# Side-chain preferences of a minibinder against teleost erythropoietin

The target was erythropoietin from Teleostei: MTGLLAFLLIVLEWTRPSLPSPLRPICDLRVLNHFIKEAQDAEAAMKTCREGCTLSESVVVPQTTVDFDVWEKKNASAKAEEVQSGLWLLQQAFNFLRTSVTNAALHSHIDNAVRNLLSVNAVLRSLNIQEFTPQANGAEIEGTWRASSAAELLQVYVNFLRGKARLLLLDAQACQQDVS

The starting minibinder had the sequence: GLKEVYEAAVAALKQIAQELADQGDIEAAEYAKNTLKDVKFLYGQNQNNETPDSAKIKLKQFKKLNLHLLNFLRERGSSAASNVIRLIEVIDQ

This is the structural model for those sequences.
């Protein structure tokens, strides 16, 4: 009886999604690190691929470099819009890559990247950040360029996650940490 | 300044990751390695246009990254948490 009660108490503590003491799962950098790791594995797979893994046309990608003076002057909404615009561009790019790659062994890498992008978007919605979706036909998202290979696209994705996406999460008030 | 703190952070995080790996805590070692990679990535951003303000922002981000590592290590009862606390104190200087 005491063993069952202790087990139930442990499970209840683990399943409390709104407990203020533990980090919310979305603030846990391990989640983002996992997405980065999967993108790096995908990049490595694309680099070693000999057939059926080419990007048939260049794709529009976001800038990944961070100008900290500019970034710090943006309010939370502007930062979220920049990250969401970049995620939207990357999603379009991966959807196109999926149609270009005929090597079935690489499809799971692309599908994982799309699912992970959706997970980052879900994180942003749960932080009560306004969702932004550029218009497909007329969207001019400033600071874009074109990636010409699958490996380059995945490197852009890795750099975007490690840079702007992580910075947005680190700046989110709900995810602040202190030394205690 | 920034360069000296960066070099201290890189050295400390390498040592922390190695000690965790030697203890068999592979998940924590990977967390520390990713913290190191993020510190390196942030340090490398806009270095050619570094200003005192951008340096302060980088140090703030280094601290935030290491606070997340600290929280993870504390939750698992890792003795490496004390090393991360010392690193955060260096960053705060």
């Amino acid at each position: 009886m005491t063993g069952l009660l202790a087990f139930l108490l442990i499970v209840l503590e683990w399943t409390r999604p709104s407990l203020p003491s533990p980090l919310r799962p979305i603030c846990d950098l391990r989640v983002l690190n996992h997405f980065i790791k999967e993108a790096q594995d995908a990049e490595a797979a694309m680099k070693t691929c000999r057939e059926g893994c080419t990007l048939s046309e260049s794709v529009v990608v976001p800038q990944t470099t961070v100008d900290f003076d500019v970034w710090e002057k943006k309010n939370a909404s502007a930062k979220a819009e920049e990250v969401q615009s970049g995620l939207w561009l990357l999603q379009q790019a991966f959807n196109f890559l999926r149609t270009s790659v005929t090597n079935a062994a690489l499809h799971s890498h692309i599908d994982n990247a799309v699912r992970n992008l959706l997970s980052v978007n879900a994180v942003l919605r749960s932080l009560n950040i306004q969702e932004f979706t550029p218009q497909a036909n007329g969207a001019e998202i400033e600071g874009t360029w074109r990636a010409s290979s699958a490996a380059e696209l995945l490197q852009v994705y890795v750099n975007f996650l490690r840079g702007k996406a992580r910075l947005l999460l680190l700046d989110a008030q709900a995810c602040q940490q202190d030394v205690s | 300044g920034l360069k000296e703190v960066y070099e201290a952070a890189v050295a400390a995080l390498k040592q922390i990751a190695q000690e965790l790996a030697d203890q068999g805590d592979i998940e924590a070692a990977e967390y520390a390695k990713n913290t190191l990679k993020d510190v390196k990535f942030l340090y490398g951003q806009n270095q050619n246009n570094e200003t005192p303000d951008s340096a302060k922002i980088k140090l703030k981000q280094f601290k935030k990254l290491n606070l997340h590592l600290l929280n993870f290590l504390r939750e698992r009862g890792s003795s490496a948490a004390s090393n991360v606390i010392r690193l955060i104190e260096v960053i705060d200087q």

Every structure and effect on binding reported here came from computation rather than experiment.

## The third helix and the target's loops

With binder mutations Asp53→Ser and Asn71→Lys, predicted binding went up sharply. Asp53 had only grazed target Asp69, whereas serine hydrogen-bonded to it, perhaps also relieving repulsion between carboxylates. Farther along the binder's third helix, residue 71 shifted its packing from target Gln177 to Asp178 and Val179. Neither mutation could be credited alone, and the mutant became the current lead.

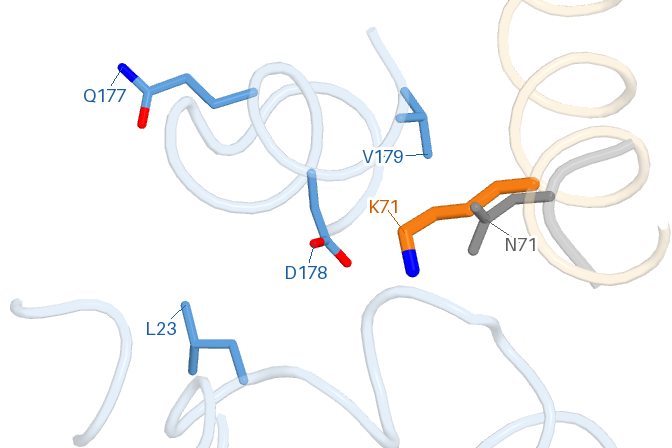
Asn71→Lys near target Gln177, Asp178 and Val179, with the old side chain gray, the new one orange and target residues blue. Only one of the repeated predictions is pictured each time, with dashes for its possible hydrogen bonds; only those that persist from model to model count as bonds in the text.

As far as modelled binding went, Ser54→Trp was highly detrimental. The backbone of Ser54 had hydrogen-bonded to target Asp69, but the mutant could not be placed reliably and was dropped. A rigid indole may fit poorly beside this acidic patch.

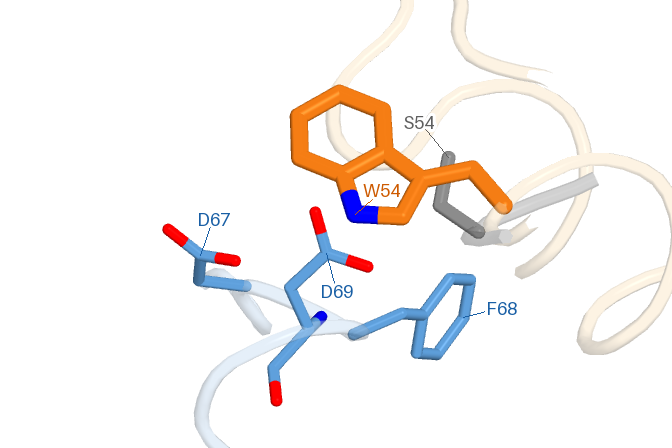
Ser54→Trp beside target Asp67, Phe68 and Asp69.

## The face formed by the second and third helices

With Asn34→Glu and Ile57→Tyr, affinity was expected to increase. In the second helix, Glu34 kept the packing against target Asn33 and added a salt bridge to Arg162. Tyr57, like isoleucine, lay against target Phe68 and Glu72, but also hydrogen-bonded to Trp71 and Asp171. Either change could explain the gain, and both entered the current lead.

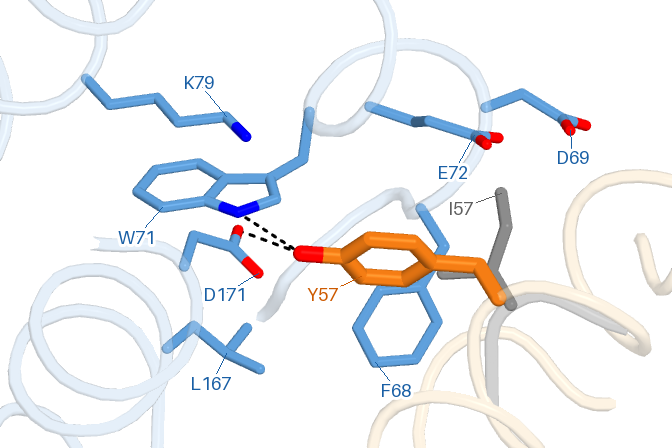
Ile57→Tyr among target Phe68, Trp71, Glu72 and Asp171.

For the mutant carrying Glu34→His and Thr51→Asn, computed binding deteriorated severely, and the lead was retained. His34 still touched target Asn33 but lacked the bridge to Arg162. In the binder's connecting loop, Asn51 preserved the hydrogen bond to target Asp69 without threonine's packing. The lost charge pair was a plausible cause, though not an isolated one.

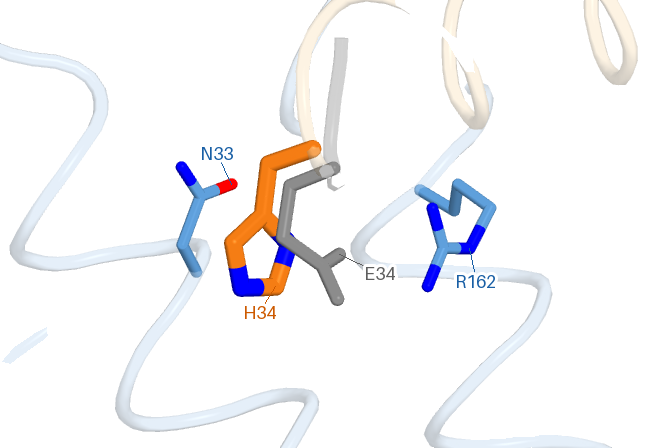
Glu34→His next to target Asn33 and Arg162.

Under Leu67→Arg and His68→Arg, predicted binding went down steeply. In the third helix, residue 67 still rested on target Val179. Arg68 kept histidine's contacts with target Leu29 and the Cys27 backbone, and traded packing on Cys27 and Val179 for Leu170 and a bond to the Cys175 backbone. These contacts did not readily explain the loss, although charge may be costly on so nonpolar a surface. Neither mutation was kept.

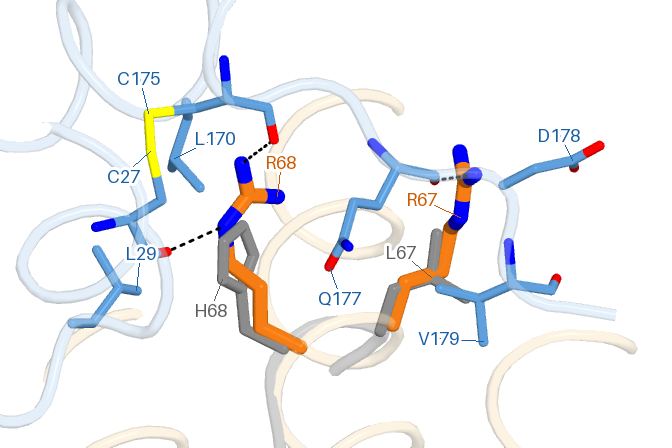
Leu67→Arg and His68→Arg near target Cys27, Leu29, Leu170, Cys175 and Val179.

## The end of the second helix and the connecting loop

For modelled binding, Phe41→Leu with Asn46→Glu was strongly detrimental. Phe41 had covered target Asn159, Arg162 and Gly163, while Asn46 in the loop had touched target Asp67 and bonded to the Phe68 backbone. The mutant gave no trustworthy arrangement and was discarded. Losing a flat ring over glycine, or bringing an acid near Asp67, could have been responsible.

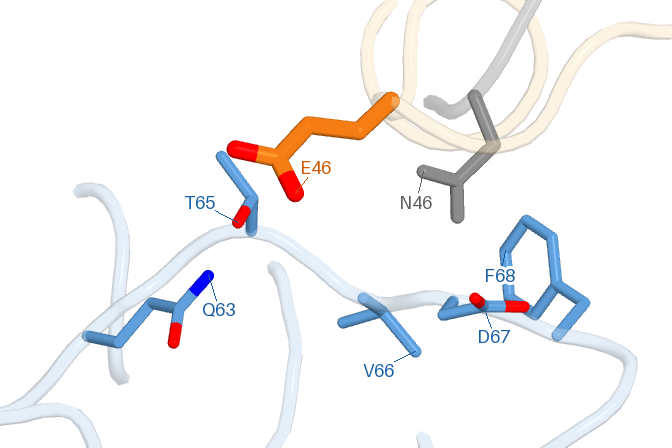
Asn46→Glu, overlaid on the current lead's pose, near target Val66, Asp67 and Phe68.

In the event of Asp38→Asn and Leu67→Tyr, affinity was expected to decrease greatly, so the lead stood. Asp38 had formed salt bridges with target Arg162 and Arg166; the neutral amide offered hydrogen bonds to them and to Asn33 instead. Tyr67 still packed against target Val179. The pattern suggested a need for negative charge at binder position 38, though the tyrosine may have contributed.

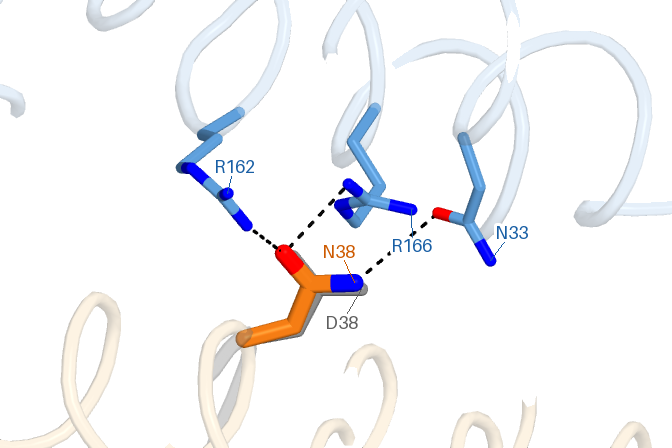
Asp38→Asn facing target Asn33, Arg162 and Arg166.

For the Gln45→Leu and Lys64→Asp mutant, predicted binding deteriorated. Leu45 retained contact with target Phe68 but could not make glutamine's hydrogen bond to the Val66 backbone. In the third helix, Lys64 had bridged to target Asp171, bonded to the Leu170 backbone and lain along Leu170 and Gln176, which the shorter aspartate scarcely reached. Binder Lys60 paired with Asp171 instead, apparently without making up the deficit, and the mutant was set aside.

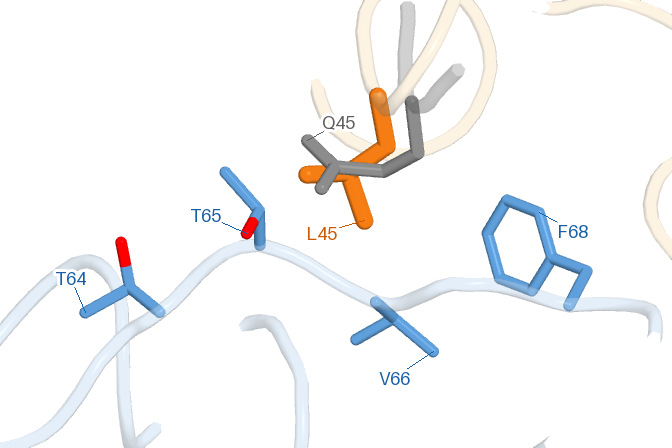
Gln45→Leu beside target Thr65, Val66 and Phe68.

With Asp38→Trp alone, computed binding went down drastically. No dependable bound structure emerged, and the mutation was rejected. A large neutral ring presumably could neither replace the charge pairing with target Arg162 and Arg166 nor fit easily beside them.

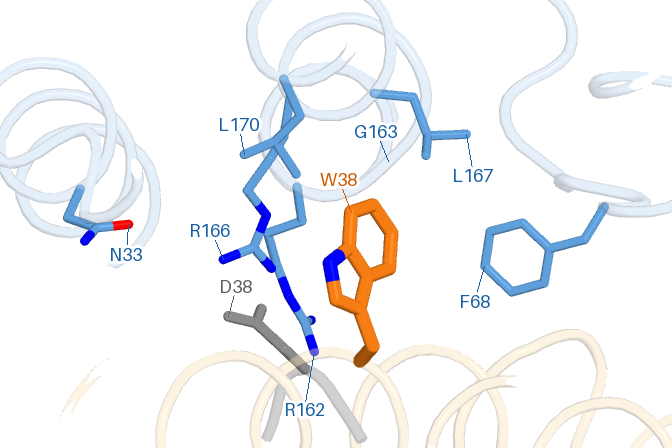
Asp38→Trp among target Asn33, Arg162, Gly163 and Arg166.

As far as predicted binding went, Phe41→Trp with Tyr57→Leu was roughly neutral, leaving the lead unchanged. Trp41 stayed over target Arg162 and Gly163 and touched Val66 instead of Asn159. Leu57 kept the packing on target Phe68 and Glu72 but gave up the bonds to Trp71 and Asp171. Either those bonds mattered little or the two mutations offset each other.

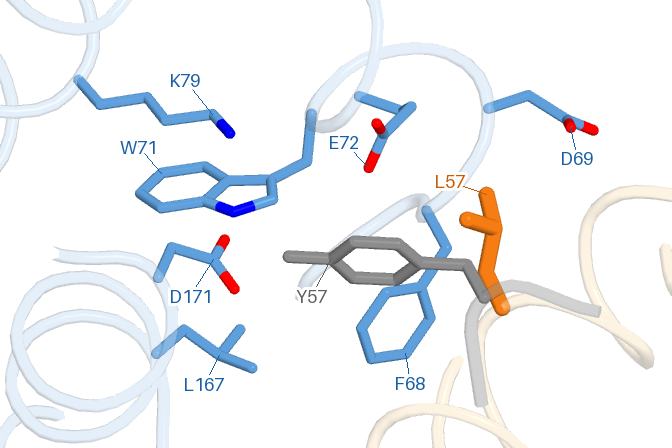
Tyr57→Leu near target Phe68, Trp71, Glu72 and Asp171.

Given Asp38→Tyr and Asn46→His, affinity was expected to fall a long way, and neither was adopted. The mutant's placement was too uncertain for contacts to be read. The result agreed with the other replacements of binder Asp38, although disturbing the contacts of Asn46 with target Asp67 and Phe68 may also have hurt.

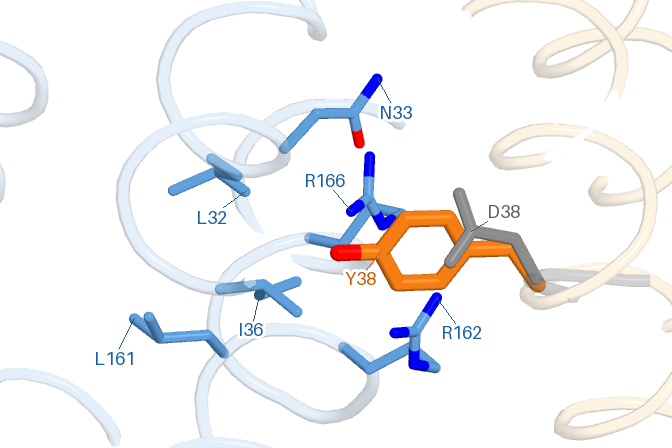
Asp38→Tyr, overlaid on the current lead's pose, near target Asn33, Arg162 and Arg166.

## The flanks and middle of the interface

For the Ser54→Arg mutant, modelled binding persisted essentially unchanged. Where serine had offered a backbone bond to target Asp69, arginine formed salt bridges with Asp67 and Asp69. However, binder Thr51 lost its hold on Asp69 and binder Ser53 its bond to target Glu72, possibly cancelling the benefit. Unlike tryptophan, this long, flexible side chain was tolerated, but it was not carried forward.

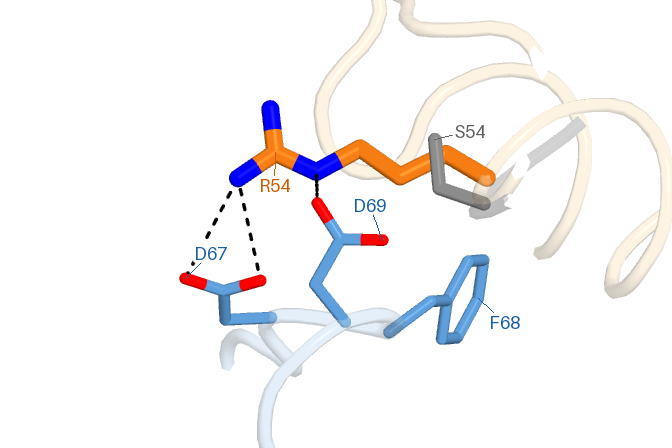
Ser54→Arg beside target Asp67, Phe68 and Asp69.

After Tyr31→Ile, predicted binding went down markedly, so tyrosine stayed. Both side chains packed from the second helix against target Arg30, leaving the size of the loss unexplained by contacts. An aromatic face may suit the guanidinium group better than a branched aliphatic chain does.

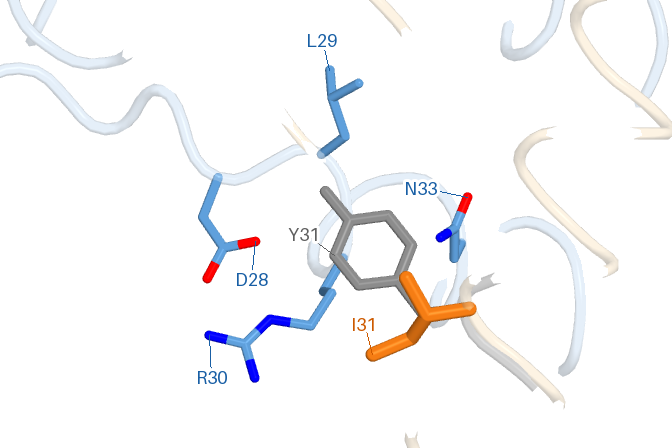
Tyr31→Ile near target Asp28, Leu29, Arg30 and Asn33.

In terms of computed binding, Ser53→Asp with His68→Arg was very detrimental, and the lead held. Asp53 lost serine's hydrogen bond to target Glu72 and only brushed that residue and Asp69. Arg68 again exchanged packing on target Cys27 and Val179 for Leu170 and bonded to the Cys175 backbone. Both mutants containing Arg68 fared badly, but returning an acid to an acidic patch offered a second explanation here.

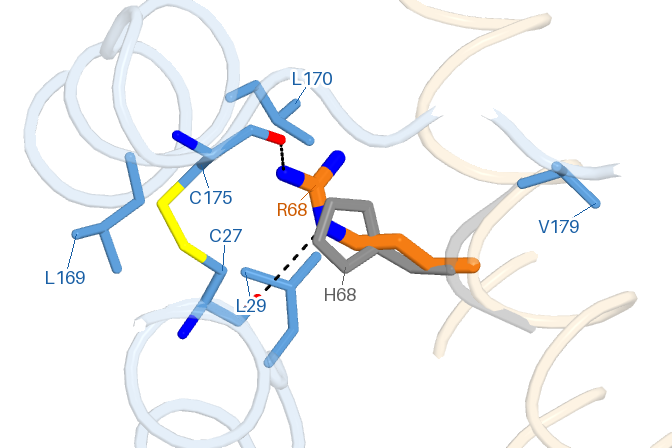
His68→Arg among target Cys27, Leu29, Leu170, Cys175 and Val179.

With Gln61→Tyr, affinity was expected to increase. Midway along the third helix, glutamine had touched target Leu167 and hydrogen-bonded to Asp171. Tyrosine preserved these interactions, spread across target Phe68, Glu72, Leu170 and Asp171, and added bonds to Trp71 and Glu72. Its ring and hydroxyl seemed well matched to this mixed nonpolar and polar site. Binder Lys60 also gained a salt bridge to target Glu72, and the mutation was kept.

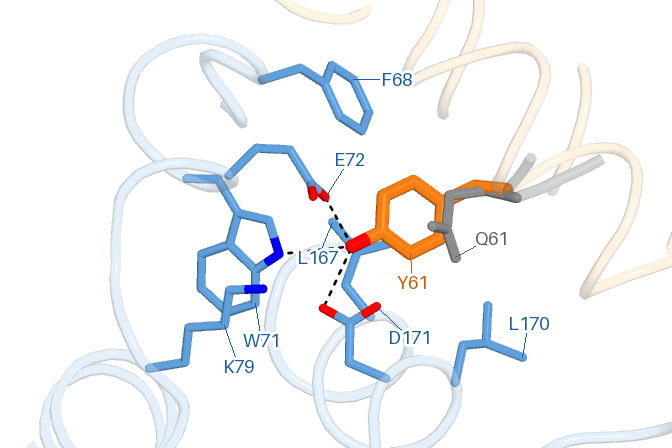
Gln61→Tyr among target Phe68, Trp71, Glu72, Leu167, Leu170 and Asp171.

## The interface as a whole

The best design combined Asn34→Glu, Asp53→Ser, Ile57→Tyr, Gln61→Tyr and Asn71→Lys. Its interface was modelled with confidence, and its predicted binding was far better than that of the start.

Its sequence was: GLKEVYEAAVAALKQIAQELADQGDIEAAEYAKETLKDVKFLYGQNQNNETPSSAKYKLKYFKKLNLHLLKFLRERGSSAASNVIRLIEVIDQ

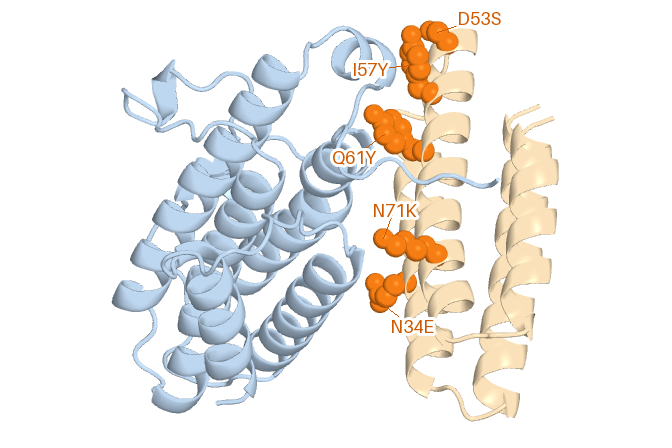
The final complex, with the target pale blue, the binder pale orange and side chains differing from the start as orange spheres.

On the binder's second helix, the predictions favored acids facing target Arg162 and Arg166, most clearly Asp38 and probably Glu34. They also favored Tyr31 against target Arg30 and, less certainly, an aromatic residue at position 41 over target Gly163. On the third helix, they favored Tyr61 between target Phe68 and Leu170, the only gain traced to a single mutation. Paired mutations gave more tentative support to a packing side chain at binder position 57, Lys64 opposite target Asp171, Ser53 and Lys71 together, and the loop's hydrogen-bonding Gln45, Asn46 and Thr51.

The predictions disfavored neutral or bulky replacements for binder Asp38, isoleucine at position 31 and tryptophan at 54. With less certainty, they argued against arginine at 68 and against acids at 46, 53 or 64, where the target presented carboxylates of its own.